Student: A tryptophan stands out on one helix of this target, a helix-turn-helix domain-containing protein. How does the 94-residue minibinder meet it?

Target: MTNEKNLKMPFWLKLNMTIKEAAAYSNIGINRIEELLKQPKCNFVLYVGNKKLVKRKEFEQYISKSIEL

Starting binder: SLESLMSVASLSFKLILHYLRKYEKSKSKKRKRRLRKQIRKYANIIKESIRLVGGLSPEERKEFKRLVRRYLRKLEKEDNPVAKEFYRELKRAL

Folding the sequences together gives this model.
């Protein structure tokens, strides 16, 4: 029981996030993130088998740049 | 790691400042309430980052605290009650 509390780090420190986690972190909608991941110049998508993950560090750079516009 | 905690805290502060400016411009009570919730979210991430840095070396903790203090000075310069509320809360957590 108590070990479950200590095994999980916050999702926002994960190196690679699920699309759902990236949406929760960034406050960008799931559909919009999926659109961004499709773009050929997207540098924050990682393909692992059949699923797409979001690379946190690159995604953070994207967010930071977006709010400065 | 220190790099990850600093990166997350930096982005969280930038988002707080971004949402505070939108909050000031908004005329909608509903939008203001939503924006305040977003500011709360990133303030909580910063507070958790402050807690987690305790597991790092003294030198790394000092470097992280220096970053947080730089952003706190920016937050302090915001002239509105919401900014003052979050400034006091985050300073207290530090």
């Amino acid at each position: 029981m108590t070990n479950e509390k200590n095994l999980k780090m916050p999702f926002w420190l994960k190196l690679n996030m699920t699309i759902k986690e990236a949406a929760a972190y960034s406050n960008i909608g799931i559909n919009r993130i999926e659109e961004l991941l499709k773009q050929p110049k997207c540098n924050f998508v990682l393909y692992v088998g059949n699923k797409k993950l979001v690379k946190r560090k690159e995604f953070e750079q994207y967010i930071s740049k977006s709010i400065e516009l | 790691s220190l790099e990850s905690l600093m990166s997350v805290a930096s982005l969280s502060f930038k988002l707080i400042l971004h949402y505070l400016r939108k909050y000031e411009k908004s005329k909608s009570k509903k939008r203001k309430r939503r924006l305040r919730k977003q500011i709360r979210k990133y303030a909580n991430i910063i507070k958790e980052s402050i807690r987690l840095v305790g597991g790092l070396s003294p030198e790394e903790r000092k470097e992280f605290k220096r970053l947080v203090r730089r952003y706190l000075r920016k937050l302090e310069k915001e002239d509105n009650p919401v900014a003052k509320e979050f400034y006091r809360e985050l300073k207290r957590a530090l």

Tutor: That is the target's W12, contacted by V8 on the binder's first helix and by I45 and E48 on its second. The first helix also runs along the target from R56 to I67, while the second reaches its A24, Y25 and N27. All structures and outcomes here are model predictions, untested by experiment. Each variant is compared with the reference, the best design so far.

Student: What does the binder replacement K14→R do?

Tutor: Predicted affinity falls. Like lysine, arginine hydrogen-bonds to the target's S64 from the first helix, so the contacts leave the loss unexplained.

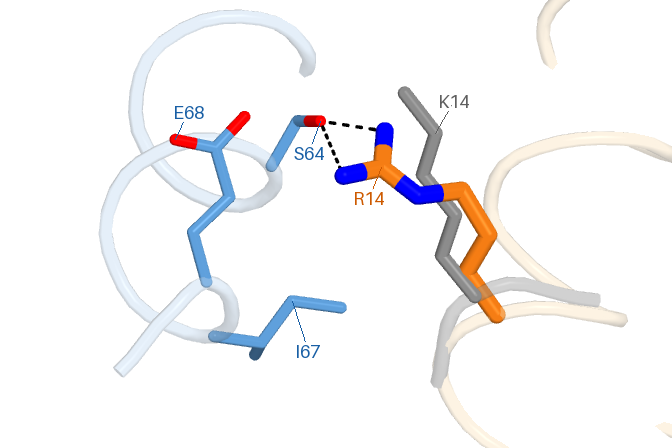
K14→R beside target S64, I67 and E68, with the old side chain gray, the new one orange and target residues blue. These views use one predicted model apiece and draw its polar contacts as dashes; the text goes by what most predictions agree on, which may be fewer bonds.

Student: And Y19→G, further along that helix?

Tutor: It is predicted to be strongly deleterious. Tyrosine only grazes the target's S26 and N27, but glycine makes no lasting contact, and binder Q38 loses its hydrogen bond to N27. The ring may support neighboring side chains, and glycine also tends to destabilize helices.

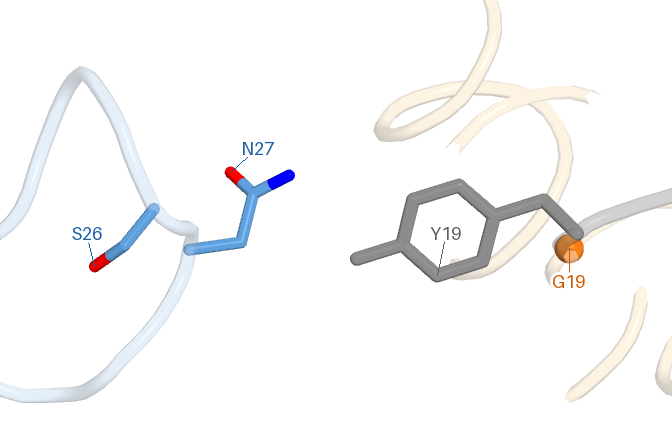
Y19→G near target S26 and N27.

Student: What about Y42→H, in the second helix?

Tutor: Predicted affinity falls sharply. Tyrosine donates a hydrogen bond to the backbone of the target's Y25; with histidine, the binder cannot be placed reliably. The shorter side chain probably fails to span that distance.

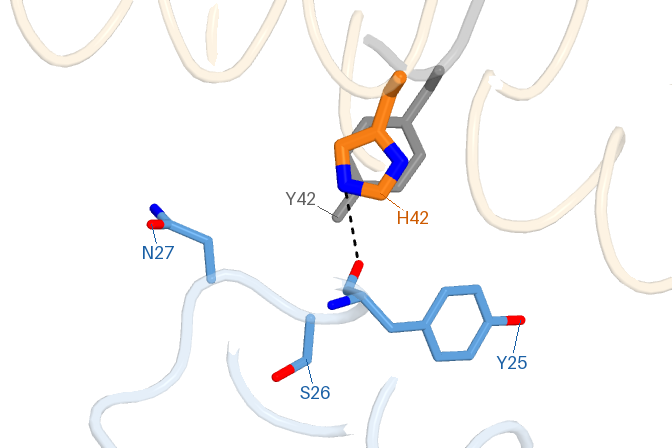
Y42→H with target Y25, S26 and N27.

Student: How does Q38→L + K41→H + I45→F fare?

Tutor: It comes out behind in the prediction. Leucine trades a hydrogen bond to the target's N27 for packing. Histidine keeps the bonds to the backbone of target A24 and Y25 but loses lysine's packing against Y25, while phenylalanine, like isoleucine, lies against W12 and Y25. Binder Y42 gains a bond to the target's S26 backbone, and binder L52 leaves target P10. No single replacement can be blamed.

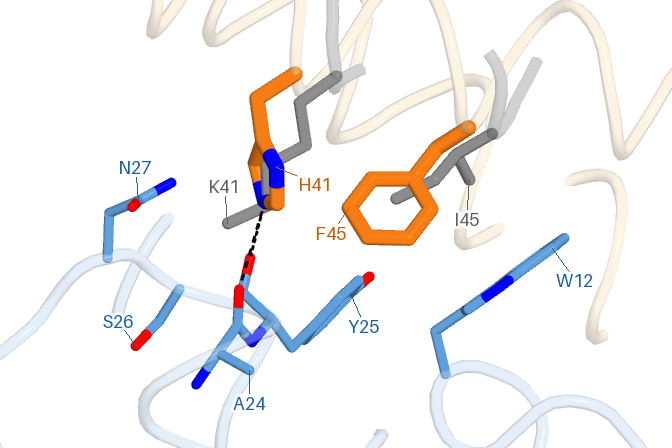
K41→H and I45→F with target W12, A24, Y25, S26 and N27.

Student: And L5→P + L11→P + K14→A?

Tutor: This is computed to be highly unfavorable, with no trustworthy placement. In the reference, binder L5 rests on target L13, binder L11 nestles among target Y25, E60, I63 and S64, and binder K14 bonds to S64. Proline lacks the backbone hydrogen that helices rely on, so two of them plausibly disrupt the first helix.

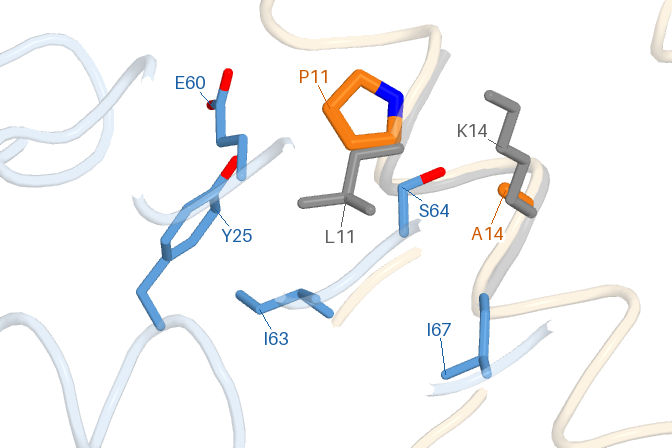
L11→P and K14→A, laid onto the reference pose, with target Y25, E60, I63, S64 and I67.

Student: What happens with Q38→Y?

Tutor: Predicted affinity rises. Glutamine's hydrogen bond to the target's N27 gives way to a ring packed against that residue, and binder L15 gains contact with target I63. A broad ring may cover this loop residue better than a flexible amide does. This variant becomes the reference.

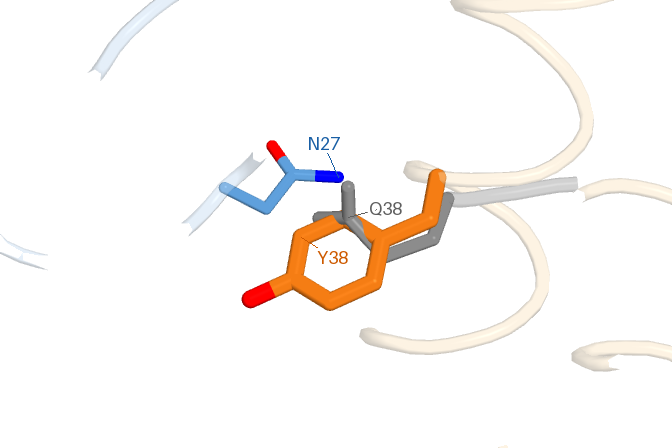
Q38→Y beside target N27.

Student: How about S49→V + L52→K?

Tutor: The pair is predicted to be harmful. In this reference, both second-helix residues only skim the target. Valine now presses against the target's W12, and lysine against its P10 and L13. Closer contact evidently isn't enough; perhaps a charge suits that nonpolar patch poorly, or valine suits the helix poorly.

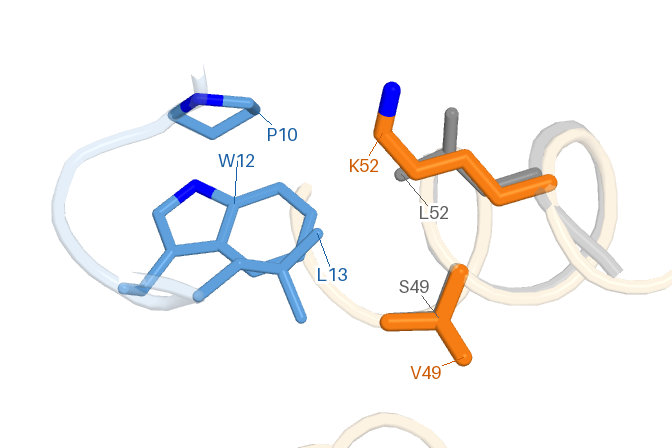
S49→V and L52→K with target P10, W12 and L13.

Student: And E3→L + Y38→M + I45→V?

Tutor: It comes out far behind in the prediction, and its position on the target is uncertain. It gives up binder E3's salt bridge to target K57, removes the ring at target N27, and shortens the side chain against target W12 and Y25. Any of these could matter.

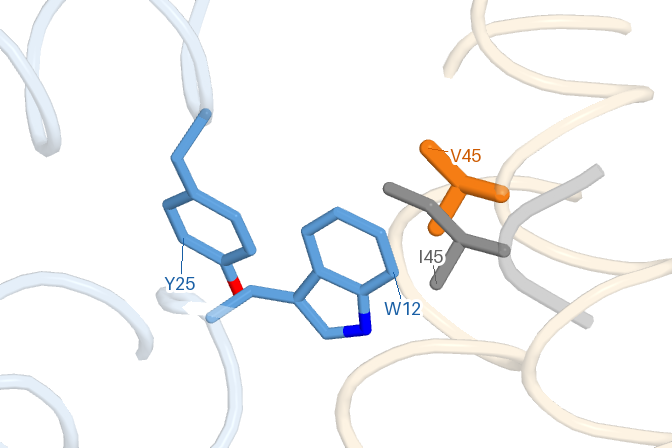
I45→V with target W12 and Y25.

Student: What does K41→Q + E48→Q do?

Tutor: That pair is predicted to be beneficial. In the reference, lysine bonds to the target's A24 backbone and N27; glutamine keeps both and adds the Y25 backbone. Binder Q48 lies against target W12 as glutamate did, and binder Y42 gains a bond to the target's S26 backbone. Neutral amides may be easier to bury here than charges, though the credit cannot be divided. Both replacements join the reference.

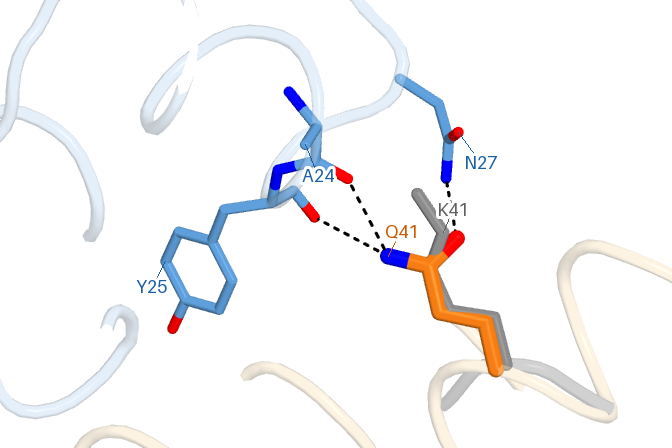
K41→Q with target A24, Y25 and N27.

Student: What about E3→Q + Q41→R + Y42→L?

Tutor: Predicted affinity falls steeply. The salt bridge to target K57 disappears, arginine retains only the bond to the target's A24 backbone, and leucine merely brushes target Y25, where tyrosine bonded to Y25, S26 and N27. Binder L52 also leaves target P10. Binder Y38 picks up bonds to the target's Y25 and S26 backbone, apparently without making up the loss.

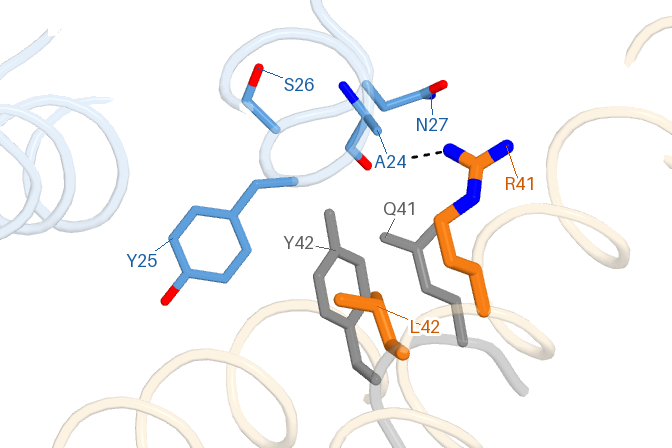
Q41→R and Y42→L with target A24, Y25, S26 and N27.

Student: And E3→R + L11→A + Y42→F?

Tutor: It is predicted to be severely deleterious, and no dependable complex emerges. Arginine puts a positive charge near the target's K57, alanine removes most of the side chain between its Y25 and I63, and phenylalanine lacks tyrosine's hydrogen-bonding hydroxyl. Each is a plausible cause.

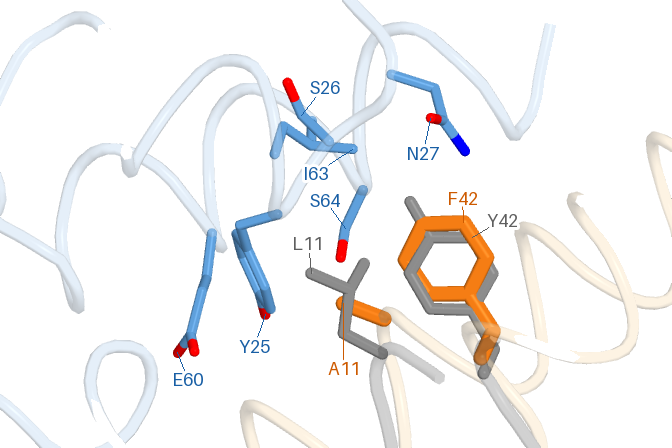
L11→A and Y42→F with target Y25, S26, N27, E60, I63 and S64.

Student: How does V8→T + Y38→W + L52→A fare?

Tutor: The combination is computed to be very unfavorable. Threonine exchanges valine's packing against target W12 for hydrogen bonds to R56 and E60, while tryptophan both covers and bonds to target N27. Alanine no longer reaches target P10, and binder L5 loses target L13. The new polar contacts seem a poor trade for nonpolar ones around W12.

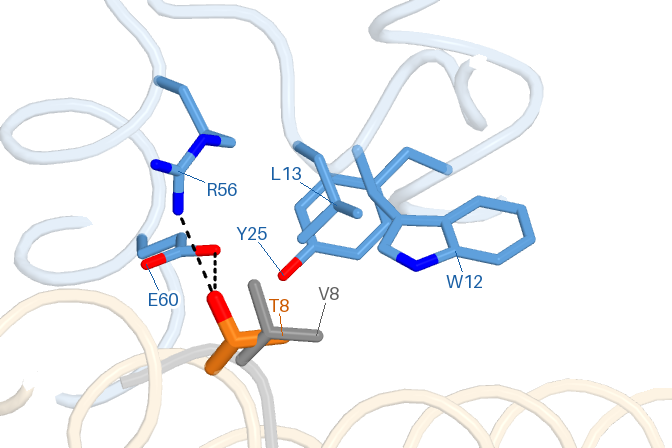
V8→T with target W12, L13, Y25, R56 and E60.

Student: What about E3→K + S49→P?

Tutor: Predicted affinity falls a long way. Lysine cannot pair with the target's K57 and finds no other stable partner. Proline, like serine, hardly meets target W12, but may distort the second helix: binder Y42 loses its bond to target S26, and binder L52 its contact with target P10.

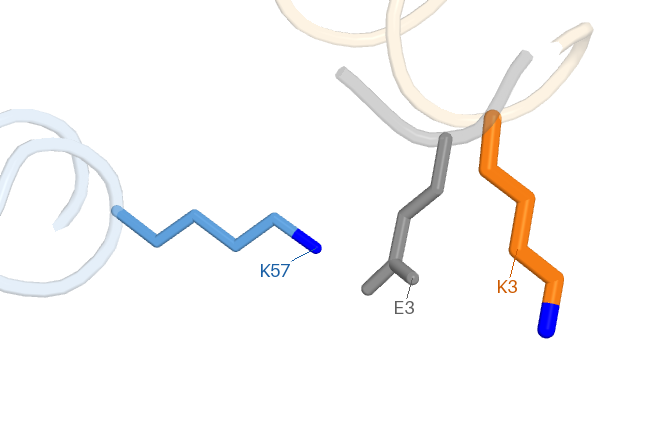
E3→K near target K57.

Student: And K14→M + Y19→G + Y38→S?

Tutor: This comes out well behind in the prediction, without a credible binding arrangement. Methionine cannot reproduce lysine's bond to target S64, and both rings near the target's S26 and N27 are gone. Y19→G was already very costly alone, so the other replacements are hard to judge.

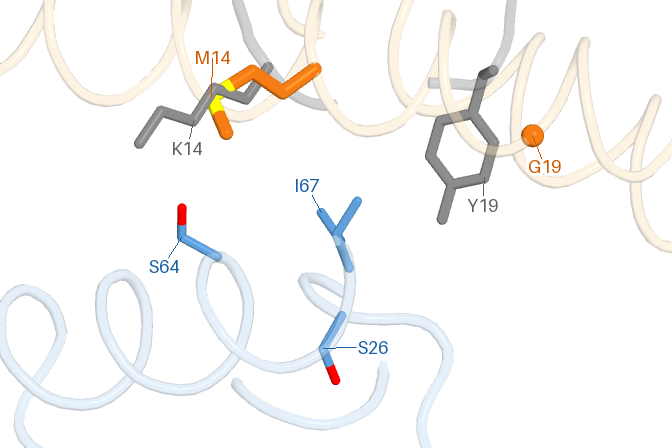
K14→M and Y19→G with target S26, S64 and I67.

Student: What does S7→T + K14→V do?

Tutor: It is predicted to be very harmful. Threonine loses serine's hydrogen bond to the target's E60, and valine abandons target S64 to lean on I67. Besides costing two bonds, both side chains branch close to the backbone, which may strain the first helix.

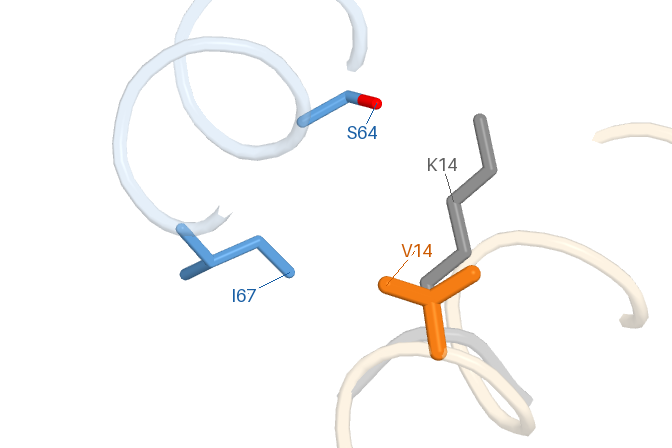
K14→V with target S64 and I67.

Student: How about H18→M + Q41→M + Y42→L?

Tutor: Predicted affinity falls heavily, and the binder's placement becomes doubtful. The histidine that rests on target I67 is replaced, and neither new side chain at 41 and 42 can donate hydrogen bonds to the target's A24 to N27 stretch. Losing those bonds is a likely contributor.

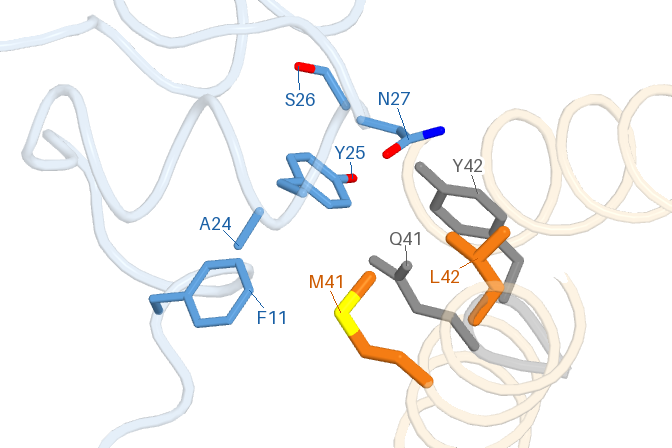
Q41→M and Y42→L with target A24, Y25, S26 and N27.

Student: And V8→A + Q41→N?

Tutor: The pair is computed to be strongly unfavorable. Alanine still touches target W12, and binder Q48 gains target P10, but asparagine only grazes the target's A24, Y25 and N27. Being one carbon shorter than glutamine, it probably cannot reach its partners, although the smaller side chain at 8 may contribute too.

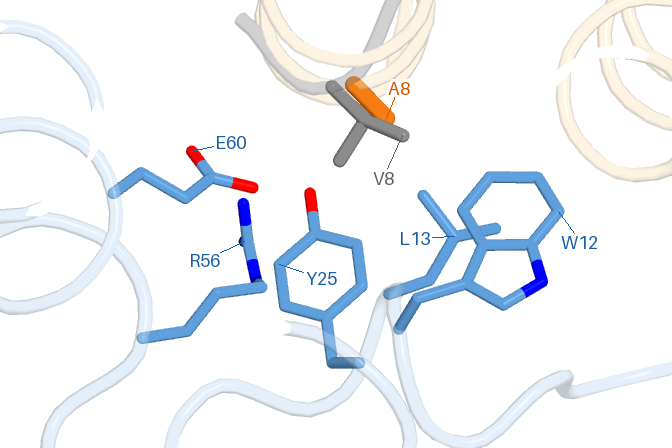
V8→A with target W12, L13, Y25, R56 and E60.

Student: What happens with S4→D + L11→F + L15→M?

Tutor: It comes out ahead in the prediction. Aspartate turns a hydrogen bond with the target's R56 into a salt bridge. Phenylalanine keeps target Y25, E60 and I63 but not S64, and methionine keeps I63 but not I67. Binder E3 and V8 gain packing against target K57 and R56, respectively, while binder Q41 and Y42 lose their bonds to the target's Y25 and S26 backbone, respectively. Charge pairing and a larger central side chain may outweigh those losses. All three replacements enter the reference together.

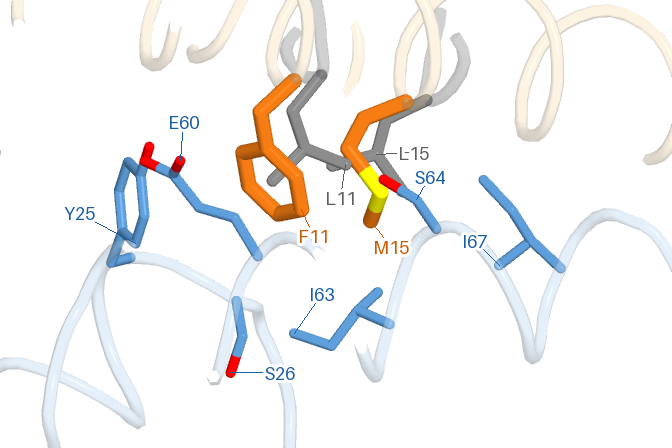
L11→F and L15→M with target Y25, S26, E60, I63, S64 and I67.

Student: And Y19→M?

Tutor: Predicted affinity falls. Tyrosine lightly touches the target's S26 and N27, methionine only N27. Such faint contacts explain little, but together with the glycine result, this suggests a supporting role for the ring.

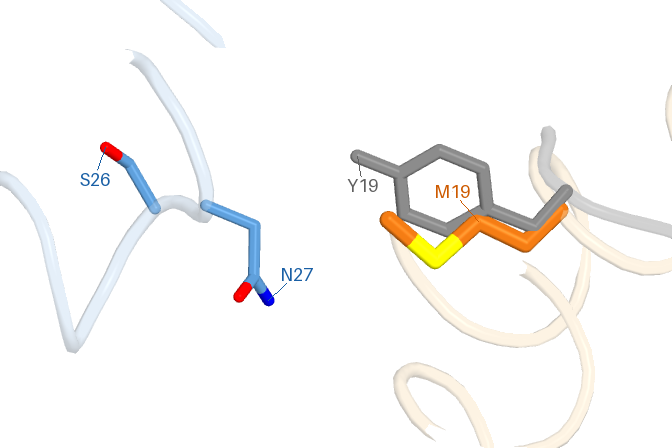
Y19→M near target S26 and N27.

Student: Which design is best overall?

Tutor: The one carrying S4→D + L11→F + L15→M + Q38→Y + K41→Q + E48→Q. It comes out far ahead of the start in the prediction, with a confidently modelled interface.

Final binder: SLEDLMSVASFSFKMILHYLRKYEKSKSKKRKRRLRKYIRQYANIIKQSIRLVGGLSPEERKEFKRLVRRYLRKLEKEDNPVAKEFYRELKRAL

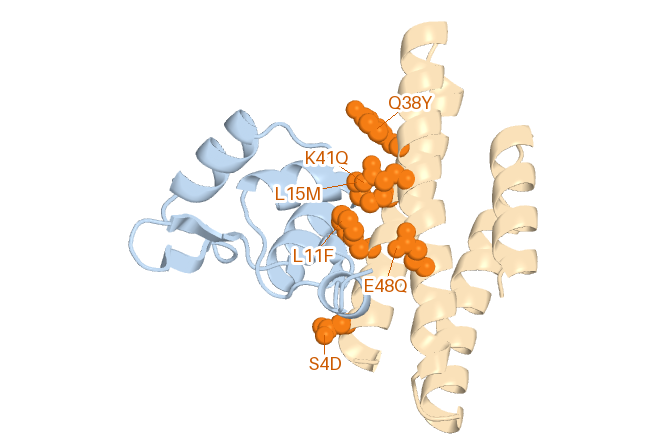
The final complex, with the target pale blue, the binder pale orange and side chains that differ from the start as orange spheres.

Student: So what does this target want from a binder?

Tutor: The predictions favor a nonpolar center: binder F11 against target Y25 and I63, M15 against I63, and V8 and I45 against W12, where neutral Q48 also sits. Around it, binder L5, L52 and H18 cover target L13, P10 and I67.

On the first helix, they favor acids at 3 and 4 facing target K57 and R56, serine at 7 for target E60, and lysine kept at 14. For the target's A24 to N27 stretch, they favor glutamine at 41 and tyrosine at 42, long enough to hydrogen-bond to its backbone, with tyrosines at 38 and 19 alongside.

They argue against proline or glycine in these helices, positive charge facing target K57, smaller central side chains, and shorter or nonpolar ones at 41 and 42. The evidence is most direct at 14, 19, 38 and 42, where single replacements isolate the effect; elsewhere it rests on combinations.